Target, a heme NO-binding domain-containing protein from a Myxococcales bacterium: MLWAYRAFLMERGYLESVLTRLSDRNRTLLASDDLPSWVDVESFNEAIAAVFDVGGMRLVRDLGAYIADLLVDTRQEPDMEQALERCAKLVSELTSGFQVHFEPLRRVAGRIYIRSVAARQSELAAEAWGAAIERVLQRNCQRAWTLTEDLFEDRGGSTLSVLCDWKRATAAAPDSQRIFAA

Starting design, a 63-residue minibinder: LAIKKKVEIKDDDGKIVYEIFIDAYDNREPGKNAILIEINIYKKDEDTDTAELLAEIEIEIPV

This is the structural model for those sequences.
Amino acid sequence: MLWAYRAFLMERGYLESVLTRLSDRNRTLLASDDLPSWVDVESFNEAIAAVFDVGGMRLVRDLGAYIADLLVDTRQEPDMEQALERCAKLVSELTSGFQVHFEPLRRVAGRIYIRSVAARQSELAAEAWGAAIERVLQRNCQRAWTLTEDLFEDRGGSTLSVLCDWKRATAAAPDSQRIFAA
Amino acid sequence: LAIKKKVEIKDDDGKIVYEIFIDAYDNREPGKNAILIEINIYKKDEDTDTAELLAEIEIEIPV
């Protein structure tokens, strides 16, 4: 996770700007040649907040999608429910601070629960999670959309409840329109 | 700033026939300050859980 975060910031040209906004602890972790695979929730929240300070919510969501692209490979899964279950298992194995559970609701809808075991997740971290989940889903469908339903205190940590909605690929790409306002 | 909204449009029988997704975010990257709005409109078939993308609209409002 820290490796992907550092790579994203280097690629976008924001590493130095973000480092100035981090605690000495997180700065030391990112400067280490032996980057740890484990990230505590407080370090995660701080890391996301620093990205928001540099680039706003768009940059936070771009980070979430980038991490998903590097760390999660579900593109070979024809069954969306199995892809989400594999994603939940992978995140739970790659992090010691998060536990992820997927609950199917309908053929093209489900809910993901992301529990932090030690500290409250931030609203900014919730948006990074949403973007990451959307990115994973979009590999296997036409469009994915997530909505953070709730973030509540849970046994000394917090649980993030994310509603997921996705569309199966059905037809040729639609007309795309971009509108620039002055 | 983040806004995420889903609007469902139903027929007289209560079946969803259209879905509209609205997402808005701020971009604060130097030289790119803007409000970004993404609107996606689907025609839905509830019986098959399929959807046809009717429109994809991106709006950028410099600030």

The site spanned a helical patch of the target (Phe52 to Arg61, with Glu127 and Glu134), a strand surface bearing Arg143, Trp145, Asp165 and Lys167, and the C-terminal stretch ending at Ala181. The binder met it with four strands. All complexes were computer models, and every binding outcome was predicted from them rather than measured. Below, swapped residues belong to the binder and their contact partners to the target.

Trial 1 made the swap R28F in the second strand, where Arg28 lay against Phe52, Gly55 and Gly56 and shared a backbone hydrogen bond with Gly55. The variant ranked far lower than the starting design, which stayed the baseline. No reliable complex emerged, leaving the cause unclear.

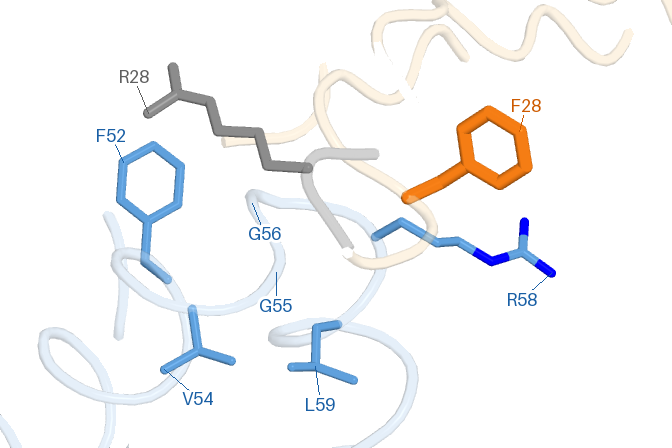
R28F overlaid on the earlier pose near Phe52, Gly55 and Gly56, with the old side chain gray, the new one orange and target residues blue, as in all close-ups. Dashes in these pictures mark polar contacts in a single prediction; only those that persist from model to model count as bonds in the text.

Trial 2 combined E38W/A51S. Glu38, in the third strand, grazed Arg58, while Ala51, in the fourth, rested on Lys167. Computed binding fell steeply and the pair was dropped. The binder could not be placed with confidence, so the bulky indole and the new hydroxyl could not be judged separately.

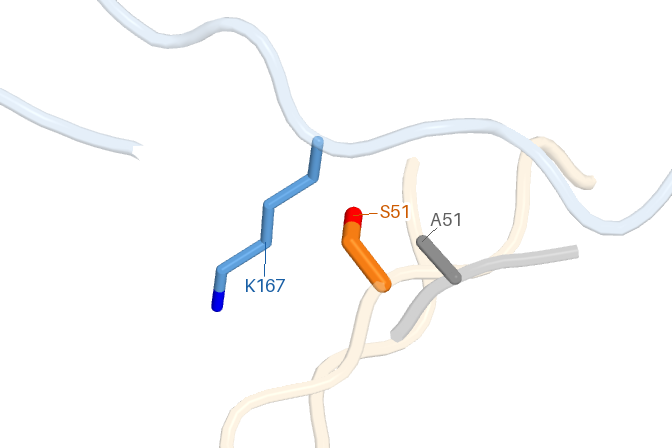
A51S beside target Lys167.

In trial 3, A2S/R28F joined the same Arg28 swap to one at first-strand Ala2, which contacted Met57 and Glu127. This design ranked higher and became the baseline. Ser2 kept both contacts and added a hydrogen bond to Glu127, while Phe28 lay over Gly55 and Gly56 and retained the backbone bond. Since R28F alone had ranked far lower, the serine made the difference in this background, perhaps by anchoring the start of the strand with its hydroxyl.

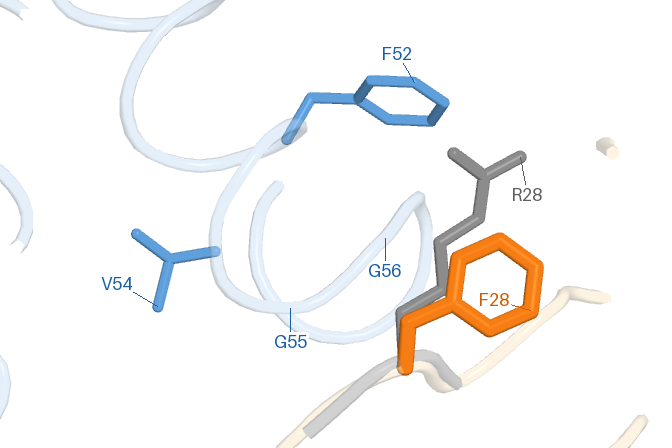
R28F with target Phe52, Val54, Gly55 and Gly56.

Trial 4 tested L1Q at the N-terminus, where Leu1 only brushed Met57. It ranked far below the baseline and was discarded. The model gave no dependable pose, and so faint an original contact did not explain the drop.

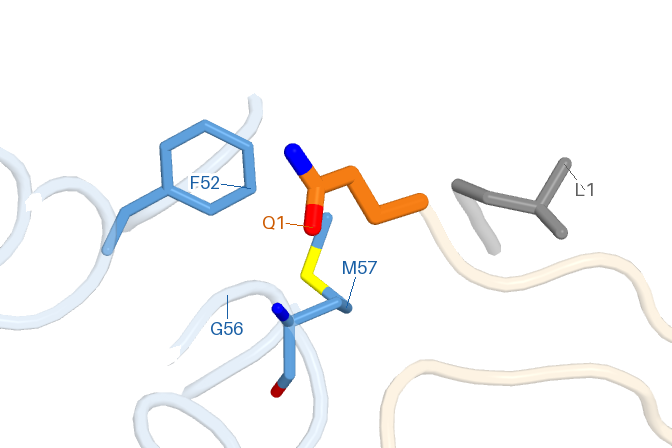
L1Q overlaid on the earlier pose near target Phe52, Gly56 and Met57.

Trial 5 reversed a first-strand charge with K4E. Lys4 formed a salt bridge with Glu134, lay along Trp145, Thr146 and Leu147, and hydrogen-bonded to the Thr146 backbone, although it also sat near the positive Arg61. Computed binding went down sharply, with no credible complex, and Lys4 stayed. A glutamate would probably repel Glu134, and it could not donate the bond to the backbone.

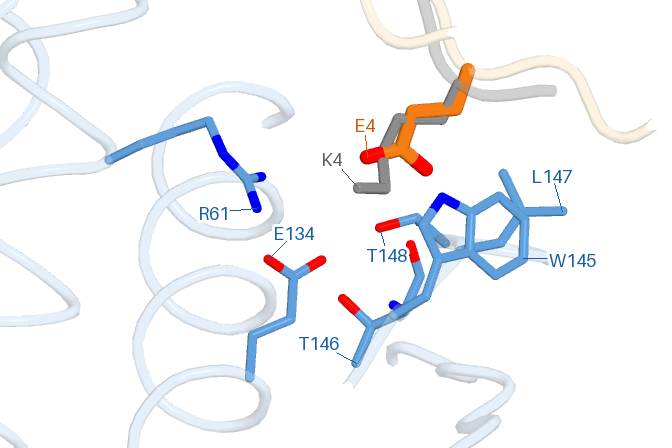
K4E overlaid on the earlier pose among target Arg61, Glu134, Trp145 and Thr146.

Trial 6 introduced E58Q in the fourth strand, where Glu58 paired through its backbone with Gln177 and Ile179. The ranking was essentially unchanged, and the baseline stood. Gln58 kept the Ile179 pairing and hydrogen-bonded to Arg178 while the Gln177 bond lapsed, suggesting that this position did not need a negative charge.

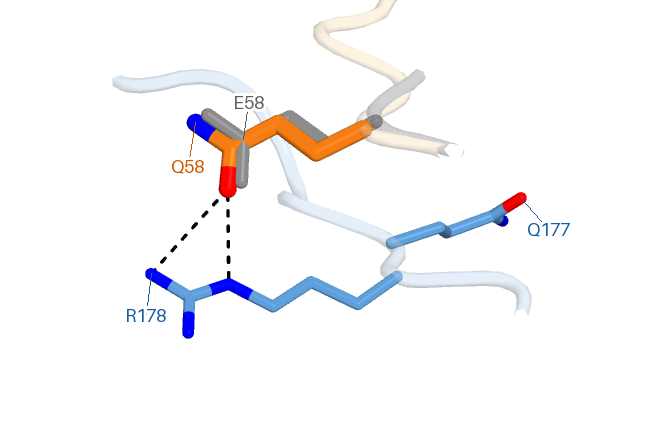
E58Q near target Gln177 and Arg178.

Trial 7, T50E/A55K, put charges at two fourth-strand positions that had no steady contact with the target. The result ranked much lower and was not kept. Neither new side chain found a partner, and binder Ser2 lost its packing against Met57 and Glu127. The local contacts offered no explanation for that distant change.

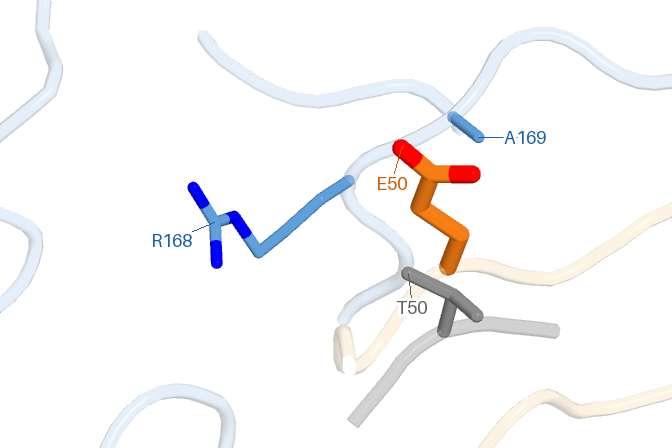
T50E near target Arg168 and Ala169.

Trial 8 applied K44D to the third strand, where Lys44 sat close to the likewise positive Lys167. Computed binding went up, and the variant became the baseline. Asp44 formed salt bridges with Arg143 and Lys167. Nearby, binder Glu19 paired with Arg143 and binder Ala51 gained a backbone bond to Arg168. Turning repulsion into attraction at this basic patch was the likely source of the gain.

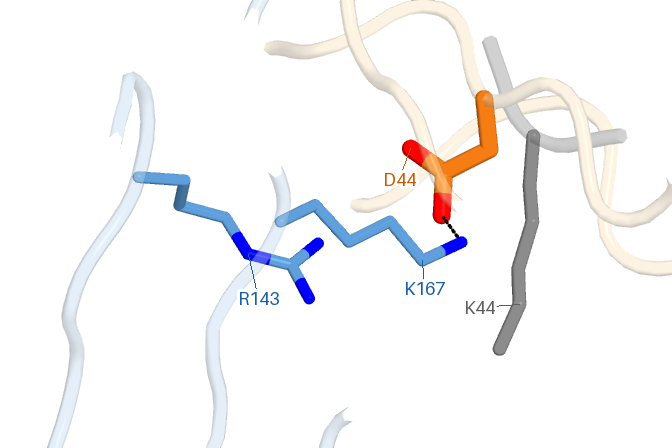
K44D with target Arg143 and Lys167.

Trial 9 paired K4F/E60F. Lys4 still engaged Glu134, Trp145, Leu147 and the Thr146 backbone, whereas fourth-strand Glu60 made only glancing contact with Ala181. The design ranked far lower, lacked a trustworthy pose and was set aside. Loss of the lysine's salt bridge would fit both this result and K4E, though E60F may have contributed.

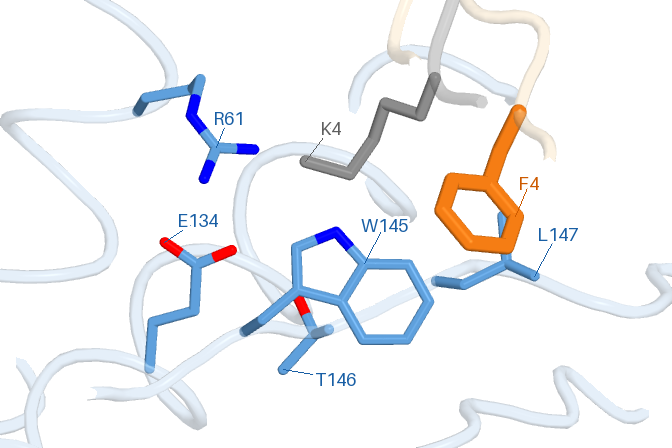
K4F near target Arg61, Glu134, Trp145, Thr146 and Leu147.

Trial 10 brought in I16V/Y25F/K32G/K43R. Second-strand Tyr25 lay against Met57, Arg58 and Arg61 and hydrogen-bonded to Arg61. Ile16, in a loop, and Lys32 and Lys43, in the third strand, had no lasting contacts. The variant ranked higher, and all four swaps entered the baseline. Phe25 preserved the ring's packing, Val16 skimmed Lys167, and Gly32 and Arg43 remained unengaged. Target Arg61 now formed a salt bridge with binder Asp23 and a hydrogen bond with binder Ser2. Removing the tyrosine hydroxyl may have freed Arg61 for these partners, but no swap was tested alone.

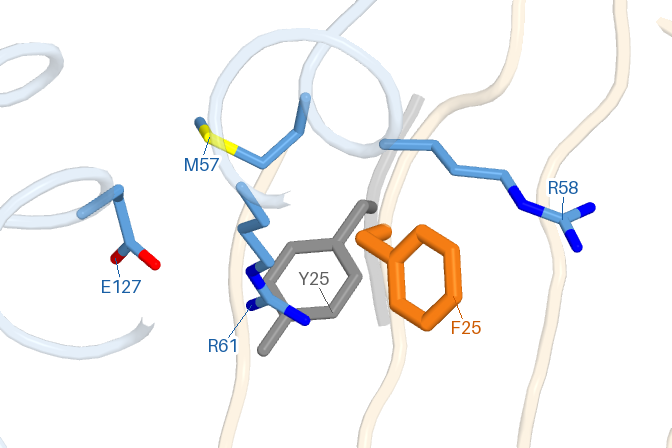
Y25F among target Met57, Arg58, Arg61 and Glu127.

Trial 11 was F25K/D49F. Phe25 covered Met57, Arg58 and Arg61, while fourth-strand Asp49 had a salt bridge to Arg107, contact with Val108 and a backbone bond to Arg168. Computed binding went down, so neither swap was retained. Lys25 no longer reached Arg61, and Phe49 kept its neighbors but gave up the salt bridge. Binder Leu54 and Glu56 also lost backbone bonds to Asp175. Either a positive charge beside arginines or the missing acid could have been responsible.

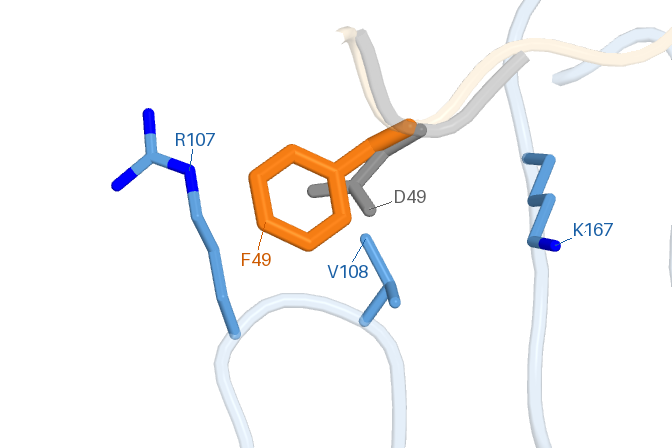
D49F near target Arg107, Val108 and Lys167.

Trial 12 shortened two side chains with V16A/L36V. Val16 lightly touched Lys167, and third-strand Leu36 leaned on Arg58. Computed binding held about level, leaving the baseline in place. Ala16 still skimmed Lys167, and Val36 drew back from Arg58, which gained a salt bridge with binder Glu38. That bridge may have offset the lost packing.

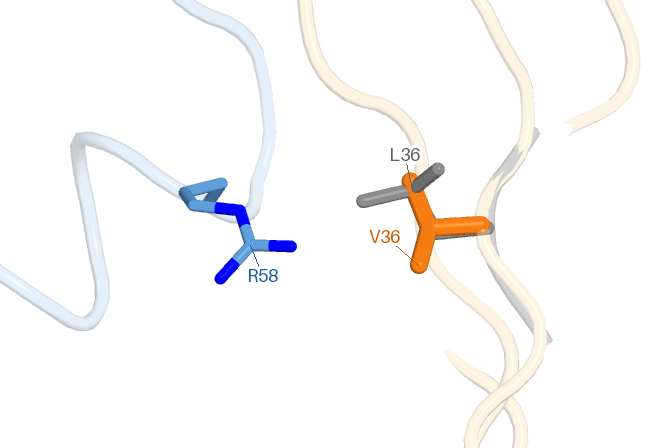
L36V beside target Arg58.

Trial 13 examined A51Y. Ala51 sat against Arg143 and Lys167, with backbone bonds to Arg168 and Thr170. The variant ranked lower and was not adopted. Tyr51 spread onto Gln142, Arg168 and Ala169 as well, but binder Asp44 traded its Lys167 salt bridge for one with Arg143, and binder Asp49 lost its backbone bond to Arg168. The large ring seemed to disturb its neighbors more than its extra contact repaid.

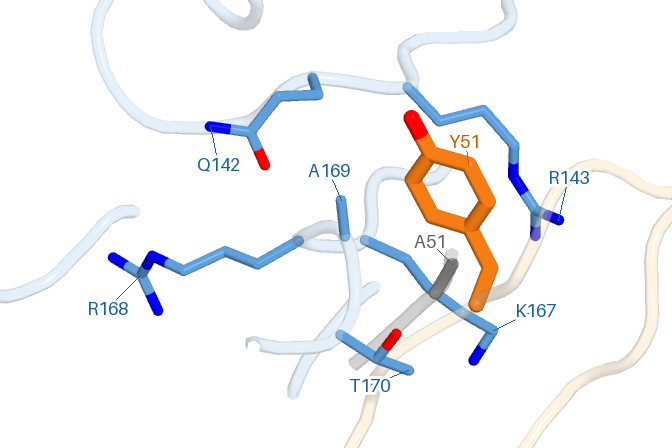
A51Y among target Gln142, Arg143 and Lys167 to Thr170.

Trial 14 made the single swap F25L, replacing the ring that lay across Met57, Arg58 and Arg61. Computed binding dropped a long way, and Phe25 stayed. Leu25 contacted only Arg61, binder Ser2 lost its packing with Met57 and Glu127, and binder Asp26 left Phe52. Hydrophobicity alone was apparently insufficient. A flat aromatic face, as in phenylalanine or tyrosine, probably spanned the methionine and arginines better.

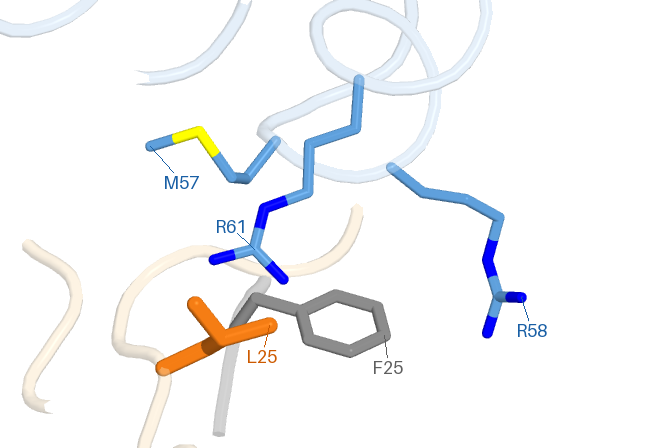
F25L with target Met57, Arg58 and Arg61.

Trial 15 tried L1S/E19R. Leu1 grazed Phe52 and Met57, and second-strand Glu19 formed a salt bridge with Arg143 while lying near the acidic Asp165. The design ranked far below the baseline and was dropped. Arg19 paired with Asp165 but gave up Arg143 and approached the positive Lys167, while Ser1 made only faint contacts and binder Ser2 lost its packing. Added positive charge likely suited this patch poorly, although L1Q had shown that replacing Leu1 could be costly by itself.

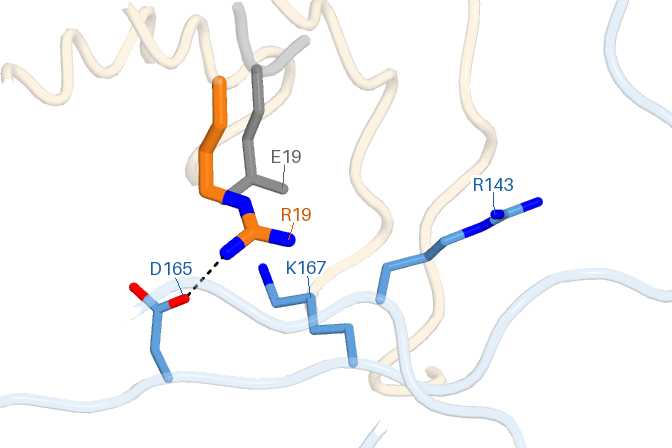
E19R among target Arg143, Asp165 and Lys167.

In trial 16, K6M altered a first-strand lysine that lay on Trp145 and formed a salt bridge with Asp165. Computed binding declined, and the lysine was kept. Met6 maintained the Trp145 contact without the salt bridge, which suggested that the charged tip mattered beyond the packing of the chain.

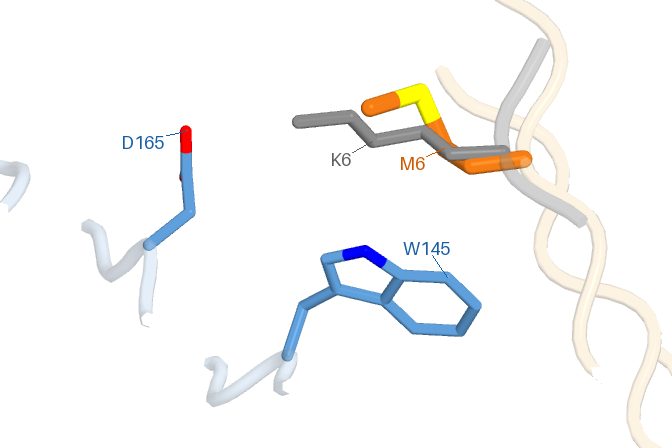
K6M with target Trp145 and Asp165.

Trial 17 combined F25Y/N27D/F28N/A55K. Phe25 covered Met57, Arg58 and Arg61, Asn27 touched Arg58, and Phe28 lay across Phe52, Val54, Gly55 and Gly56. Ala55 sat at the fringe of Pro174 and Asp175. The set ranked lower and was not carried forward. Tyr25 kept the same packing, and new salt bridges joined Asp27 to Arg58 and Lys55 to Asp175, but Asn28 lost Phe52 and Val54. That nonpolar contact may have been worth more than the exposed ion pairs, though the swaps were not separated.

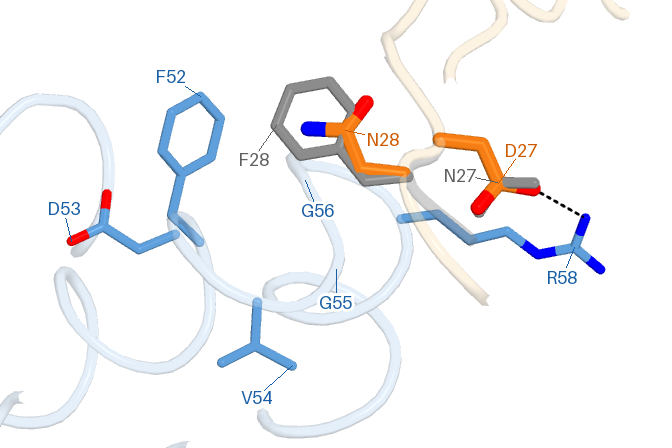
F28N and N27D near target Phe52 to Gly56 and Arg58.

Trial 18 tested F28R/E52Y/L54H/E58S. Phe28 occupied the patch from Phe52 to Gly56. In the fourth strand, Glu52 brushed Thr170 to Ala172, Leu54 paired by backbone with Asp175, and Glu58 did so with Gln177 and Ile179. Computed binding went far down, and the baseline was retained. Arg28 kept Gly55 and bonded to the Asp53 backbone but lost the other packing, and Tyr52 rested on Thr170. His54 now paired with Gln177, and Ser58 with Ile179 and Ala181, a two-residue slip in strand register. Either the slip or the lost ring could have contributed.

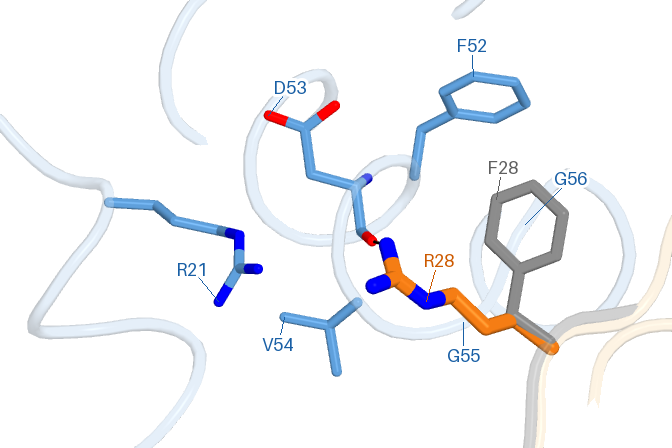
F28R near target Arg21 and Phe52 to Gly56.

The best design overall came from trial 10 and carried A2S/I16V/Y25F/F28 in place of Arg28 (R28F), together with K32G/K43R/K44D. It ranked far higher than the start, with a confidently predicted interface.

Final design: LSIKKKVEIKDDDGKVVYEIFIDAFDNFEPGGNAILIEINIYRDDEDTDTAELLAEIEIEIPV

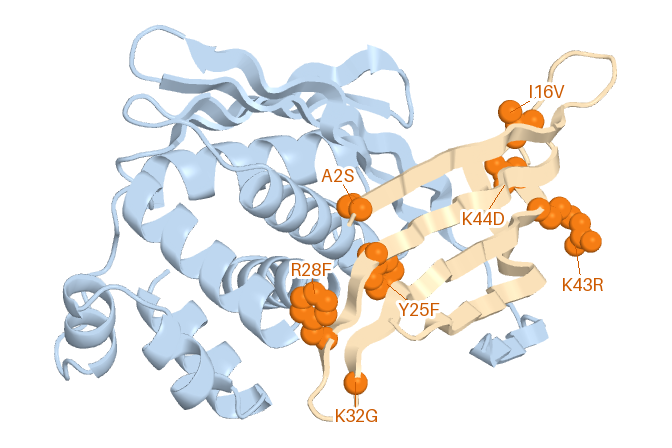
The whole final complex, with the target pale blue, the binder pale orange and side chains that differ from the start as orange spheres.

Taken together, the predictions favored an aromatic ring at binder position 25 over target Met57, Arg58 and Arg61, and a serine at position 2 bonding to Glu127 and Arg61. Phenylalanine at 28, covering Phe52 and Val54, was favored only in designs that also had that serine. Charges were best matched locally, with lysines at 4 and 6 for target Glu134 and Asp165, and an aspartate at 44 for the Arg143 and Lys167 patch. Acids at 19, 23 and 49 met target Arg143, Arg61 and Arg107, though their individual worth was not isolated. The fourth strand paired through its backbone along the target's C-terminal stretch, with a small alanine preferred at 51 and glutamine tolerated at 58. The predictions argued against replacing Leu1 with a polar residue, removing either lysine's charge, placing positive charge against the basic patch, putting a nonaromatic residue at 25 or adding bulk at 51.